The target is the transcription factor Pcc1 from the red alga Galdieria. The site is a helical surface bordered by a strand and by the loop near the C terminus, and the binder is a 114-residue nanobody.

Target sequence: MESESSTWPCYEEHWVPFASPDLALVALKSIQADPELRPNQVKRILSVQDNSLHVQLYAKDERALRMALQSLQQMIYVVQTAITWFSTDYWKTAA

Starting nanobody: QVQLQESGGGLVQAGGSLRLSCAASGSISSYYFMGWYRQAPGKQREFVAISFDGRTKYAGSVKGRFTISRDNAKNTVYLQMNSLEPEDTAVYYCNVRQGFDSYWGQGTQVTVSA

Residues are numbered sequentially along each chain, without an antibody numbering scheme. All structures and binding effects here are computed, and would need testing by experiment.

At the start, the nanobody's CDR1 loop lies against target Y77 and its helical neighbours, and CDR2 meets target T84 and W85. CDR3 reaches between the helix and the strand, while framework residues touch the target's terminal loop. Each mutant is made from the running best, initially this design.

The first mutant, Y32N + Q98L, changes a CDR1 tyrosine and a CDR3 glutamine that both rest on target Y77; the backbone of Q98 also hydrogen-bonds to target Q73. It is predicted to bind more weakly. No reliable pose emerges, so lost packing around Y77 is only a possible explanation.

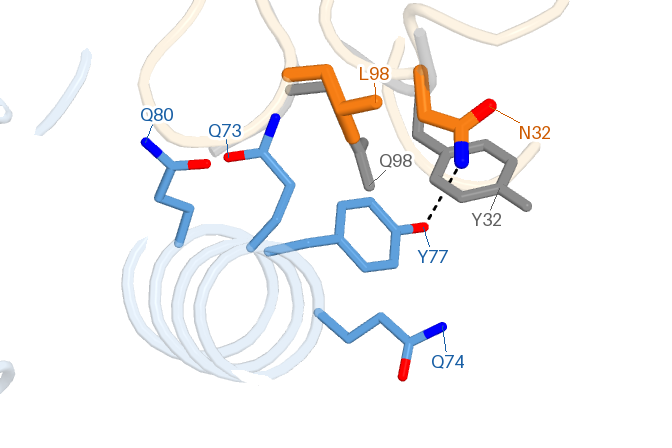
Y32N + Q98L near target Q73 and Y77, with old side chains in gray, new ones in orange and target residues in blue. Each close-up shows one of several predicted models, with close polar atoms joined by dashes; the text goes by what most predictions agree on, which may be fewer bonds.

Y32L + K57R replaces the same tyrosine on target Y77, along with a CDR2 lysine that hydrogen-bonds to the backbone of target T84 and W85. Predicted binding is essentially unchanged, and the starting design stays. Arginine keeps those bonds and leans on W85, while leucine only grazes Y77. Gains and losses may cancel, as binder Y31 now reaches Y77 but binder G99 loses its bond to target Q80.

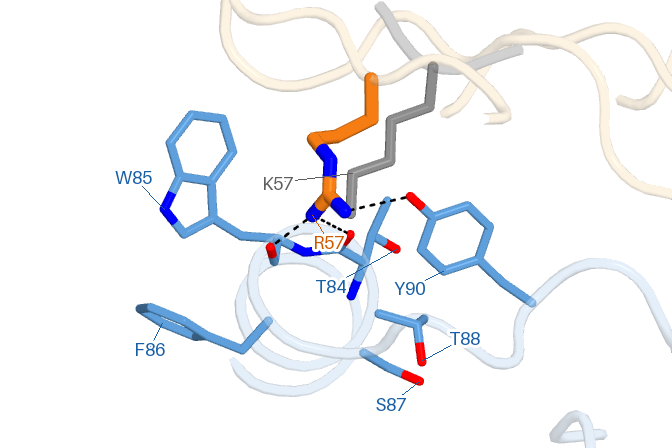
K57R beside target T84, W85 and F86.

R55L alters a CDR2 arginine that lies against target W85. This single substitution is predicted to destabilize the complex severely. The binder cannot be placed with confidence, but arginine's flat, charged tip can stack on a tryptophan ring, an interaction that leucine presumably fails to replace.

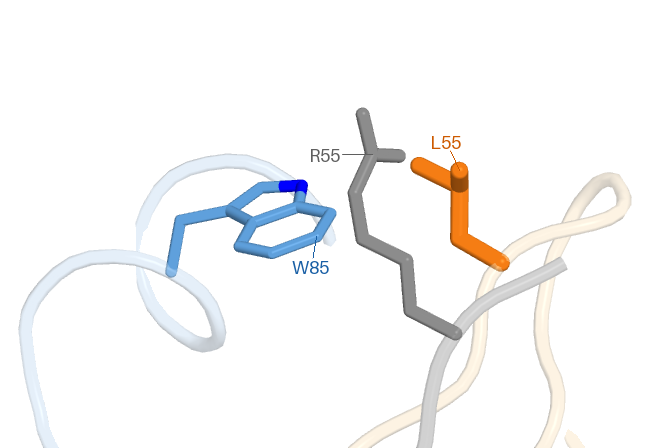
R55L next to target W85.

In F33G + D101Q, the CDR1 phenylalanine being replaced spans target Y77, Q80, T81, T84 and W91, and the CDR3 aspartate hydrogen-bonds to target Q73. The modelled interface deteriorates sharply, leaving no dependable pose. Removing so central a ring probably leaves a gap, although the aspartate's share cannot be separated.

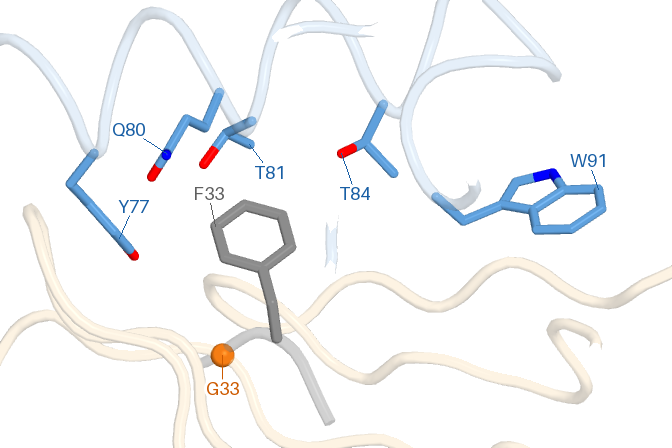
F33G among target Y77, Q80, T81, T84 and W91.

F52S puts a small polar residue in place of a CDR2 ring that touches target T84 and W85. The modelled interface improves, and this mutant becomes the running best. Serine only brushes target Y77 and W85, but binder I50 now meets T84 and W85, and the backbone of binder Y31 bonds to Y77 as binder Y32 lets go. The benefit may come from letting these neighbours settle differently.

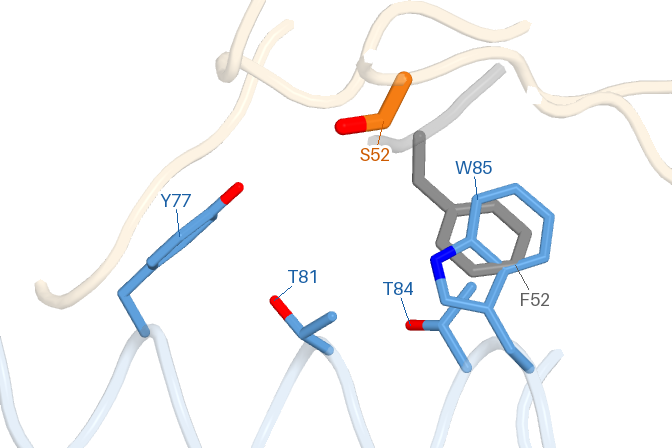
F52S with target Y77, T81, T84 and W85.

R55Y + G99Y introduces tyrosines at the arginine on target W85 and at a CDR3 glycine whose backbone bonds to target Q80. The mutant is predicted to bind far more weakly. There is no trustworthy pose to inspect, though R55L suggests that losing the arginine could be enough.

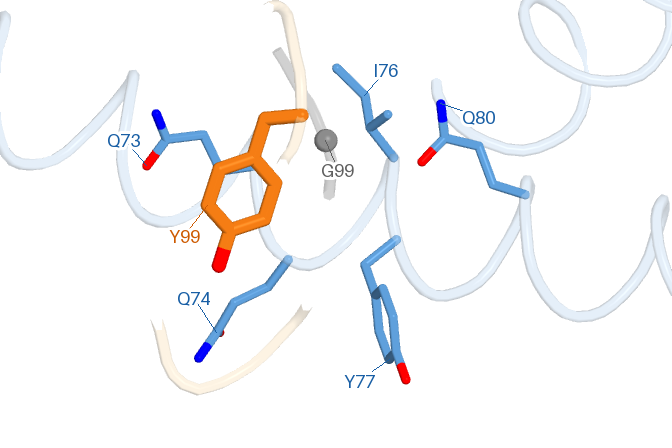
G99Y near target Q73, I76, Y77 and Q80.

R55W + R97L exchanges two arginines, one against target W85 and the other, in CDR3, against target Y90 in the running best. The pair is predicted to destabilize the complex greatly, and its pose is uncertain. Both substitutions remove a positive charge beside an aromatic ring, so either could contribute.

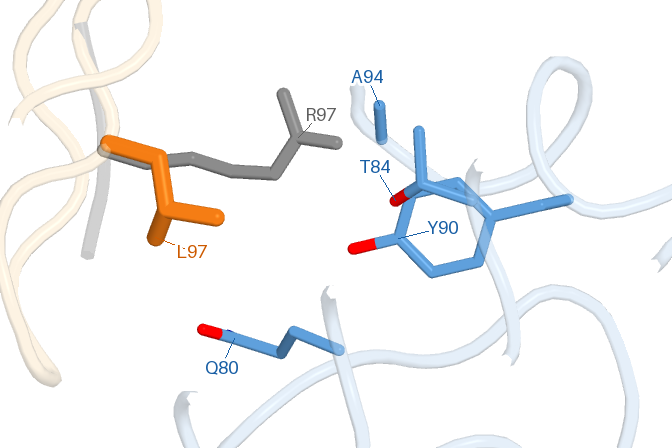
R97L laid onto the running best's pose, with target Q80, T84, Y90 and A94.

G99S + F100L changes adjacent CDR3 residues. The glycine bonds to target Q80, while F100 sits in a largely hydrophobic pocket of target H14, V16, V55, L69, L72, Q73 and I76. The modelled interface deteriorates. Serine retains the Q80 bond, but leucine reaches only H14, Q73 and I76 and loses a backbone bond to Q73, suggesting an underfilled pocket.

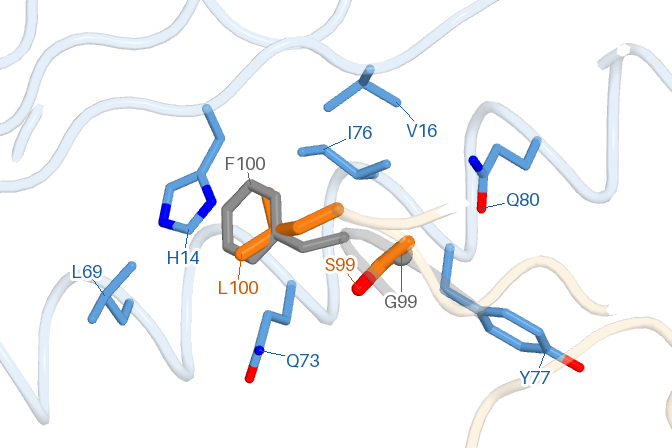
G99S + F100L with target H14, V16, L69, Q73 and I76.

R55G removes the side chain that rests on target W85. Much weaker binding is predicted. Glycine makes no lasting contact, and binder I50 also comes away from target T84 and W85. The arginine appears to support the surrounding CDR2 patch, and glycine's flexibility may add to the cost.

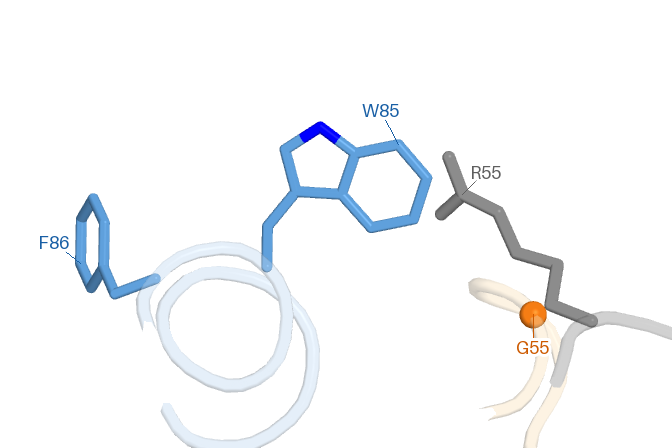
R55G beside target W85 and F86.

I50V + F100M shortens a CDR2 isoleucine touching target T84, W85 and W91, and replaces the ring in the pocket beside target H14. Together they are predicted to destabilize the complex. Valine keeps only W85, while methionine reaches all of the pocket except target V55. Reduced packing at 50 or a more flexible side chain at 100 could be responsible.

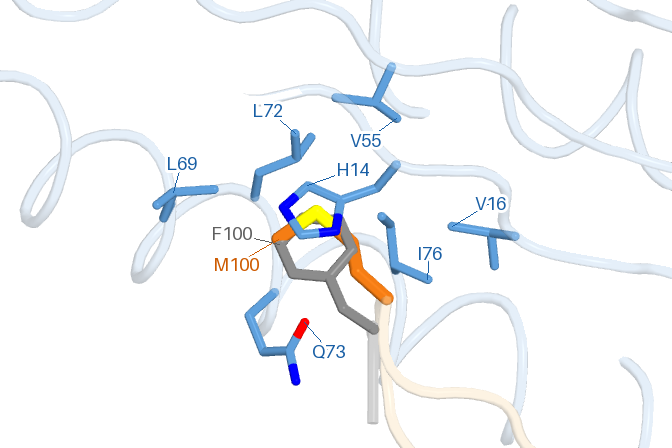
F100M among target H14, V16, V55, L69, L72 and I76.

S52L + G99F enlarges both the serine that brushes target Y77 and W85 and the glycine bonded to target Q80. This mutant is predicted to bind more weakly. Leucine meets target T81, T84 and W85, and phenylalanine meets target Q73 and Y77, but the binder shifts. The backbone bond to Q80 disappears and binder F33 leaves Y77 and Q80, so this combination seems to displace existing contacts.

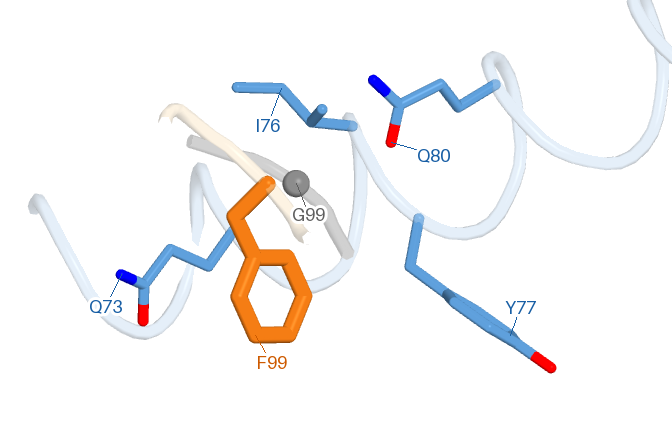
G99F with target Q73, I76, Y77 and Q80.

G99F alone changes just that glycine, with its backbone bond to target Q80. The modelled interface deteriorates. The bond survives and the ring lies on target Q73 and Y77, but binder Q98 loses its hold on both, and binder Y31 loses its bond to Y77. The new packing apparently does not repay those losses.

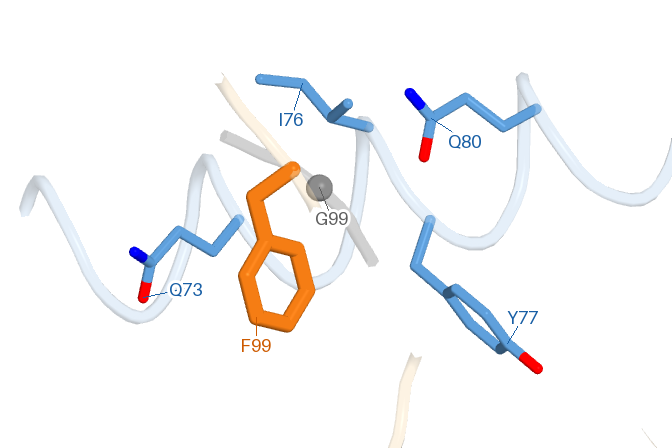
G99F as a single substitution near target Q73, I76, Y77 and Q80.

F33Q + R55F replaces the CDR1 ring, which in the running best covers target Y77, Q80, T81, T84 and W85, and the arginine on W85. Binding is predicted to weaken. Glutamine stays on Y77 and hydrogen-bonds to T84 but gives up the rest, while the new phenylalanine reaches T81, T84 and W85. Its broader contact probably cannot offset thinner packing at 33, the missing charge at 55, or both.

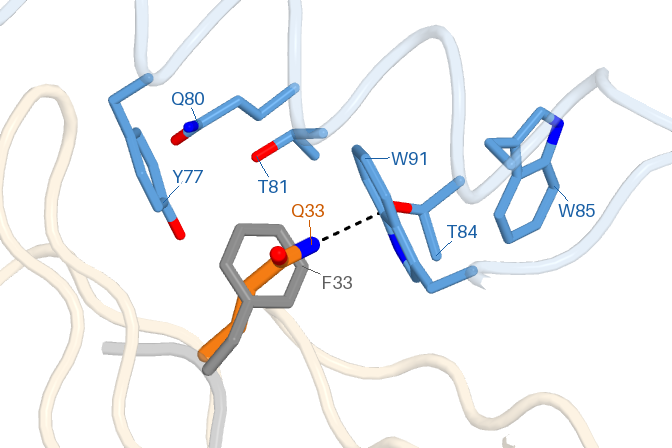
F33Q among target Y77, Q80, T81, T84 and W85.

G99S + D101N alters the glycine bonded to target Q80 and neutralizes the aspartate bonded to target Q73. The substitutions are predicted to destabilize the complex. Serine keeps the Q80 bond and adds one to the backbone of Q73, but asparagine finds no steady partner, and binder Y31 and Q98 again lose their bonds. Aspartate may be the better hydrogen-bond acceptor here, though the serine could also be at fault.

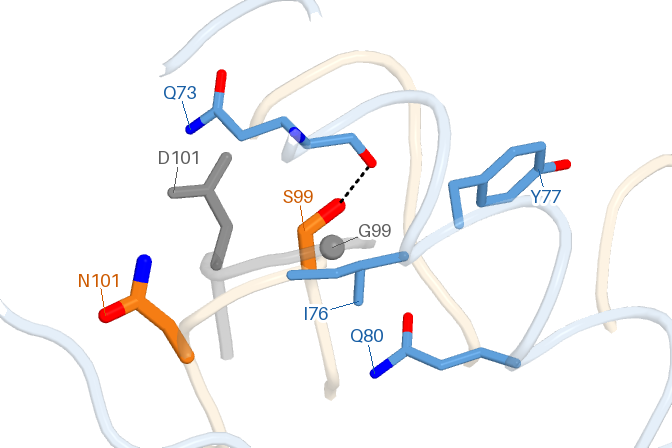
G99S + D101N near target Q73, I76, Y77 and Q80.

G99Y + F100W places a tyrosine at the glycine bonded to target Q80 and a larger ring in the pocket between target H14 and I76. The mutant is predicted to bind more tightly and becomes the running best, with S52 retained. Tyrosine keeps the backbone bond and rests on target Q73 and Y77. Tryptophan touches target H14, V16, L69, Q73 and I76 and hydrogen-bonds to H14, as a phenylalanine side chain cannot. Binder Y31 and Q98 lose the same contacts as with G99F, so the new pocket bond may be what tips the balance, but neither substitution is tested alone.

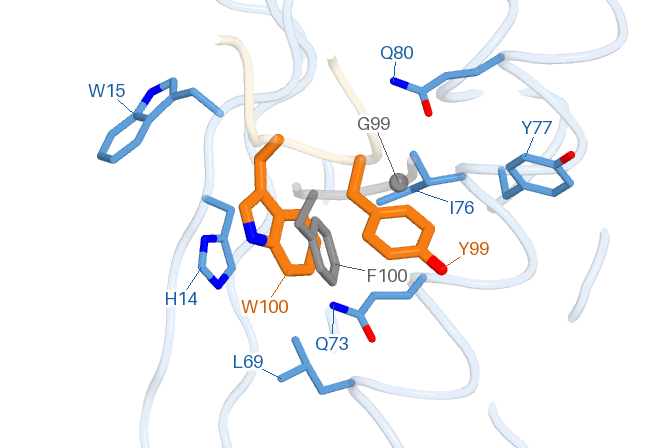
G99Y + F100W with target H14, L69, Q73, I76, Y77 and Q80.

Y31S + S52F shrinks a CDR1 tyrosine lying on target Y77 and returns the original phenylalanine in place of the serine that grazes target Y77 and W85. The pair is predicted to stabilize the complex and is carried forward as the running best. Binder S31 still touches Y77, and F52 covers target T81, T84 and W85. Binder D53 now bonds to Y77 and meets T81, while binder K57 bonds to the backbone of W85. Since removing this phenylalanine helps in the starting design, its value seems to depend on its surroundings, perhaps the smaller residue at 31 or the altered CDR3.

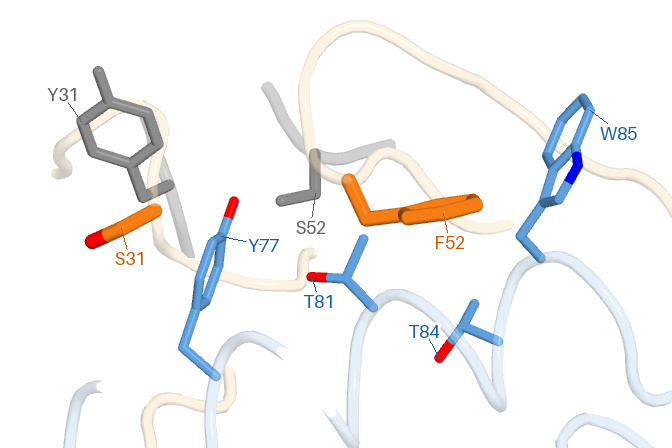
Y31S + S52F beside target Y77, T81, T84 and W85.

I50E + W100H changes an isoleucine that now only skims target T84 and the pocket tryptophan bonded to target H14. The modelled interface deteriorates greatly, and the binder's placement becomes unreliable. Histidine may be too small and polar for the pocket, and glutamate may bring an unpaired charge to the interface, but there are no contacts to confirm either idea.

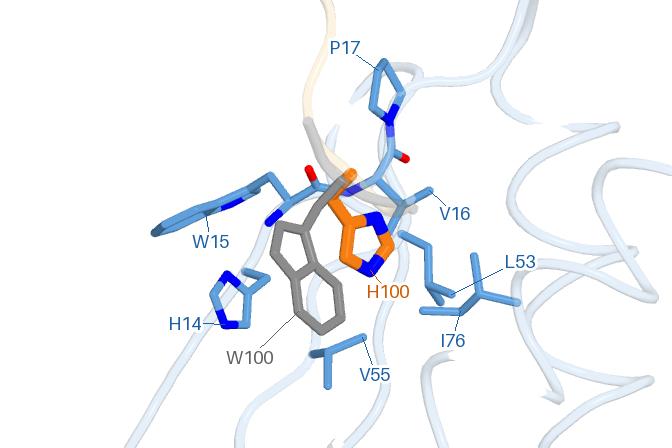
W100H laid onto the running best's pose, with target H14, V16, V55 and I76.

R55G + Y99M replaces the arginine on target W85 and the tyrosine that lies on target Q73 and Y77 and bonds through its backbone to Q80. This mutant is predicted to bind much more weakly. Glycine has no lasting partner, methionine keeps only Q73, and binder F33, D53 and W100 each lose some packing. New framework contacts with target W91 and K92 apparently do not compensate, in keeping with the large cost of R55G alone.

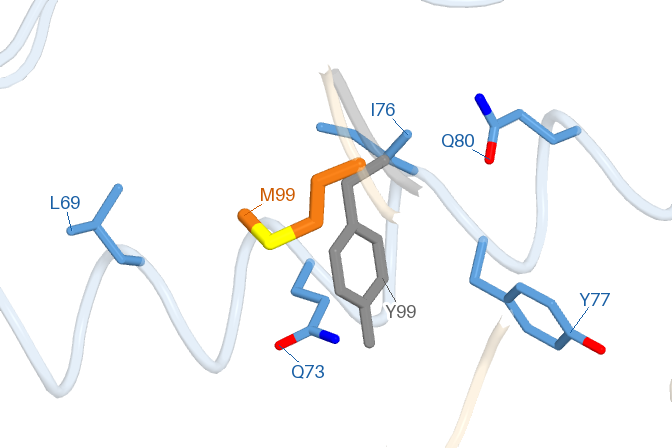
Y99M near target Q73, I76, Y77 and Q80.

F52Y + K57L adds a hydroxyl to the ring on target T81, T84 and W85, and replaces the lysine bonded to the backbone of W85. The substitutions are predicted to destabilize the complex strongly. The binder moves, tyrosine loses W85, leucine meets target T88 instead, and binder D53 leaves target Y77 and T81. Leucine's side chain cannot donate a hydrogen bond and the hydroxyl may fit poorly, so either could unseat CDR2.

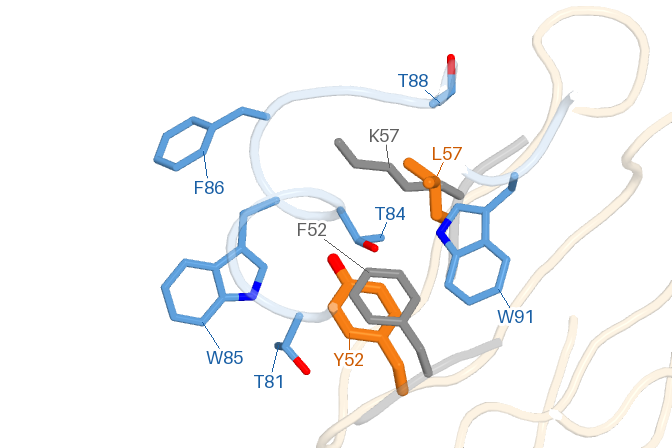
F52Y + K57L with target T81, T84, W85 and T88.

The best design overall is the one reached with Y31S + S52F. Because position 52 is back to phenylalanine, it differs from the start by Y31S + G99Y + F100W. It is predicted to bind far more tightly than the starting nanobody, and its interface is modelled with confidence.

Final nanobody: QVQLQESGGGLVQAGGSLRLSCAASGSISSSYFMGWYRQAPGKQREFVAISFDGRTKYAGSVKGRFTISRDNAKNTVYLQMNSLEPEDTAVYYCNVRQYWDSYWGQGTQVTVSA

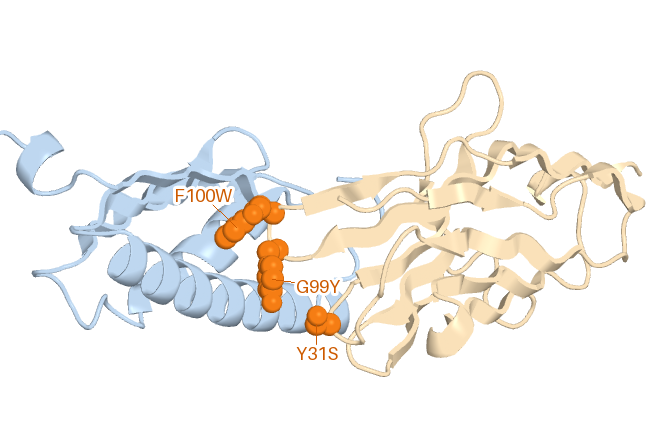
The whole final complex, with the target in pale blue, the binder in pale orange and the side chains that differ from the start as orange spheres.

Against this target, the predictions favor a large aromatic residue at binder position 100, in the pocket lined by target H14, V16, L69 and I76. The preferred pairing is tryptophan there, bonded to H14, with tyrosine at 99 lying on target Q73 and Y77 and keeping its backbone bond to Q80. Along the helix they favor phenylalanine at 33, and around target W85 they favor arginine at 55 and a long hydrogen-bond donor, lysine or perhaps arginine, at 57. Position 52 depends on context: phenylalanine is favored together with serine at 31, in an arrangement where binder D53 bonds to target Y77.

The clearest thing to avoid is replacing binder R55, since every mutant that does so is predicted to bind more weakly. The predictions also disfavor phenylalanine alone at 99. With less certainty, because these changes come only in pairs, they argue against leucine, methionine or histidine at 100, glycine or glutamine at 33, valine or glutamate at 50, leucine at 57, and giving up binder R97 or D101.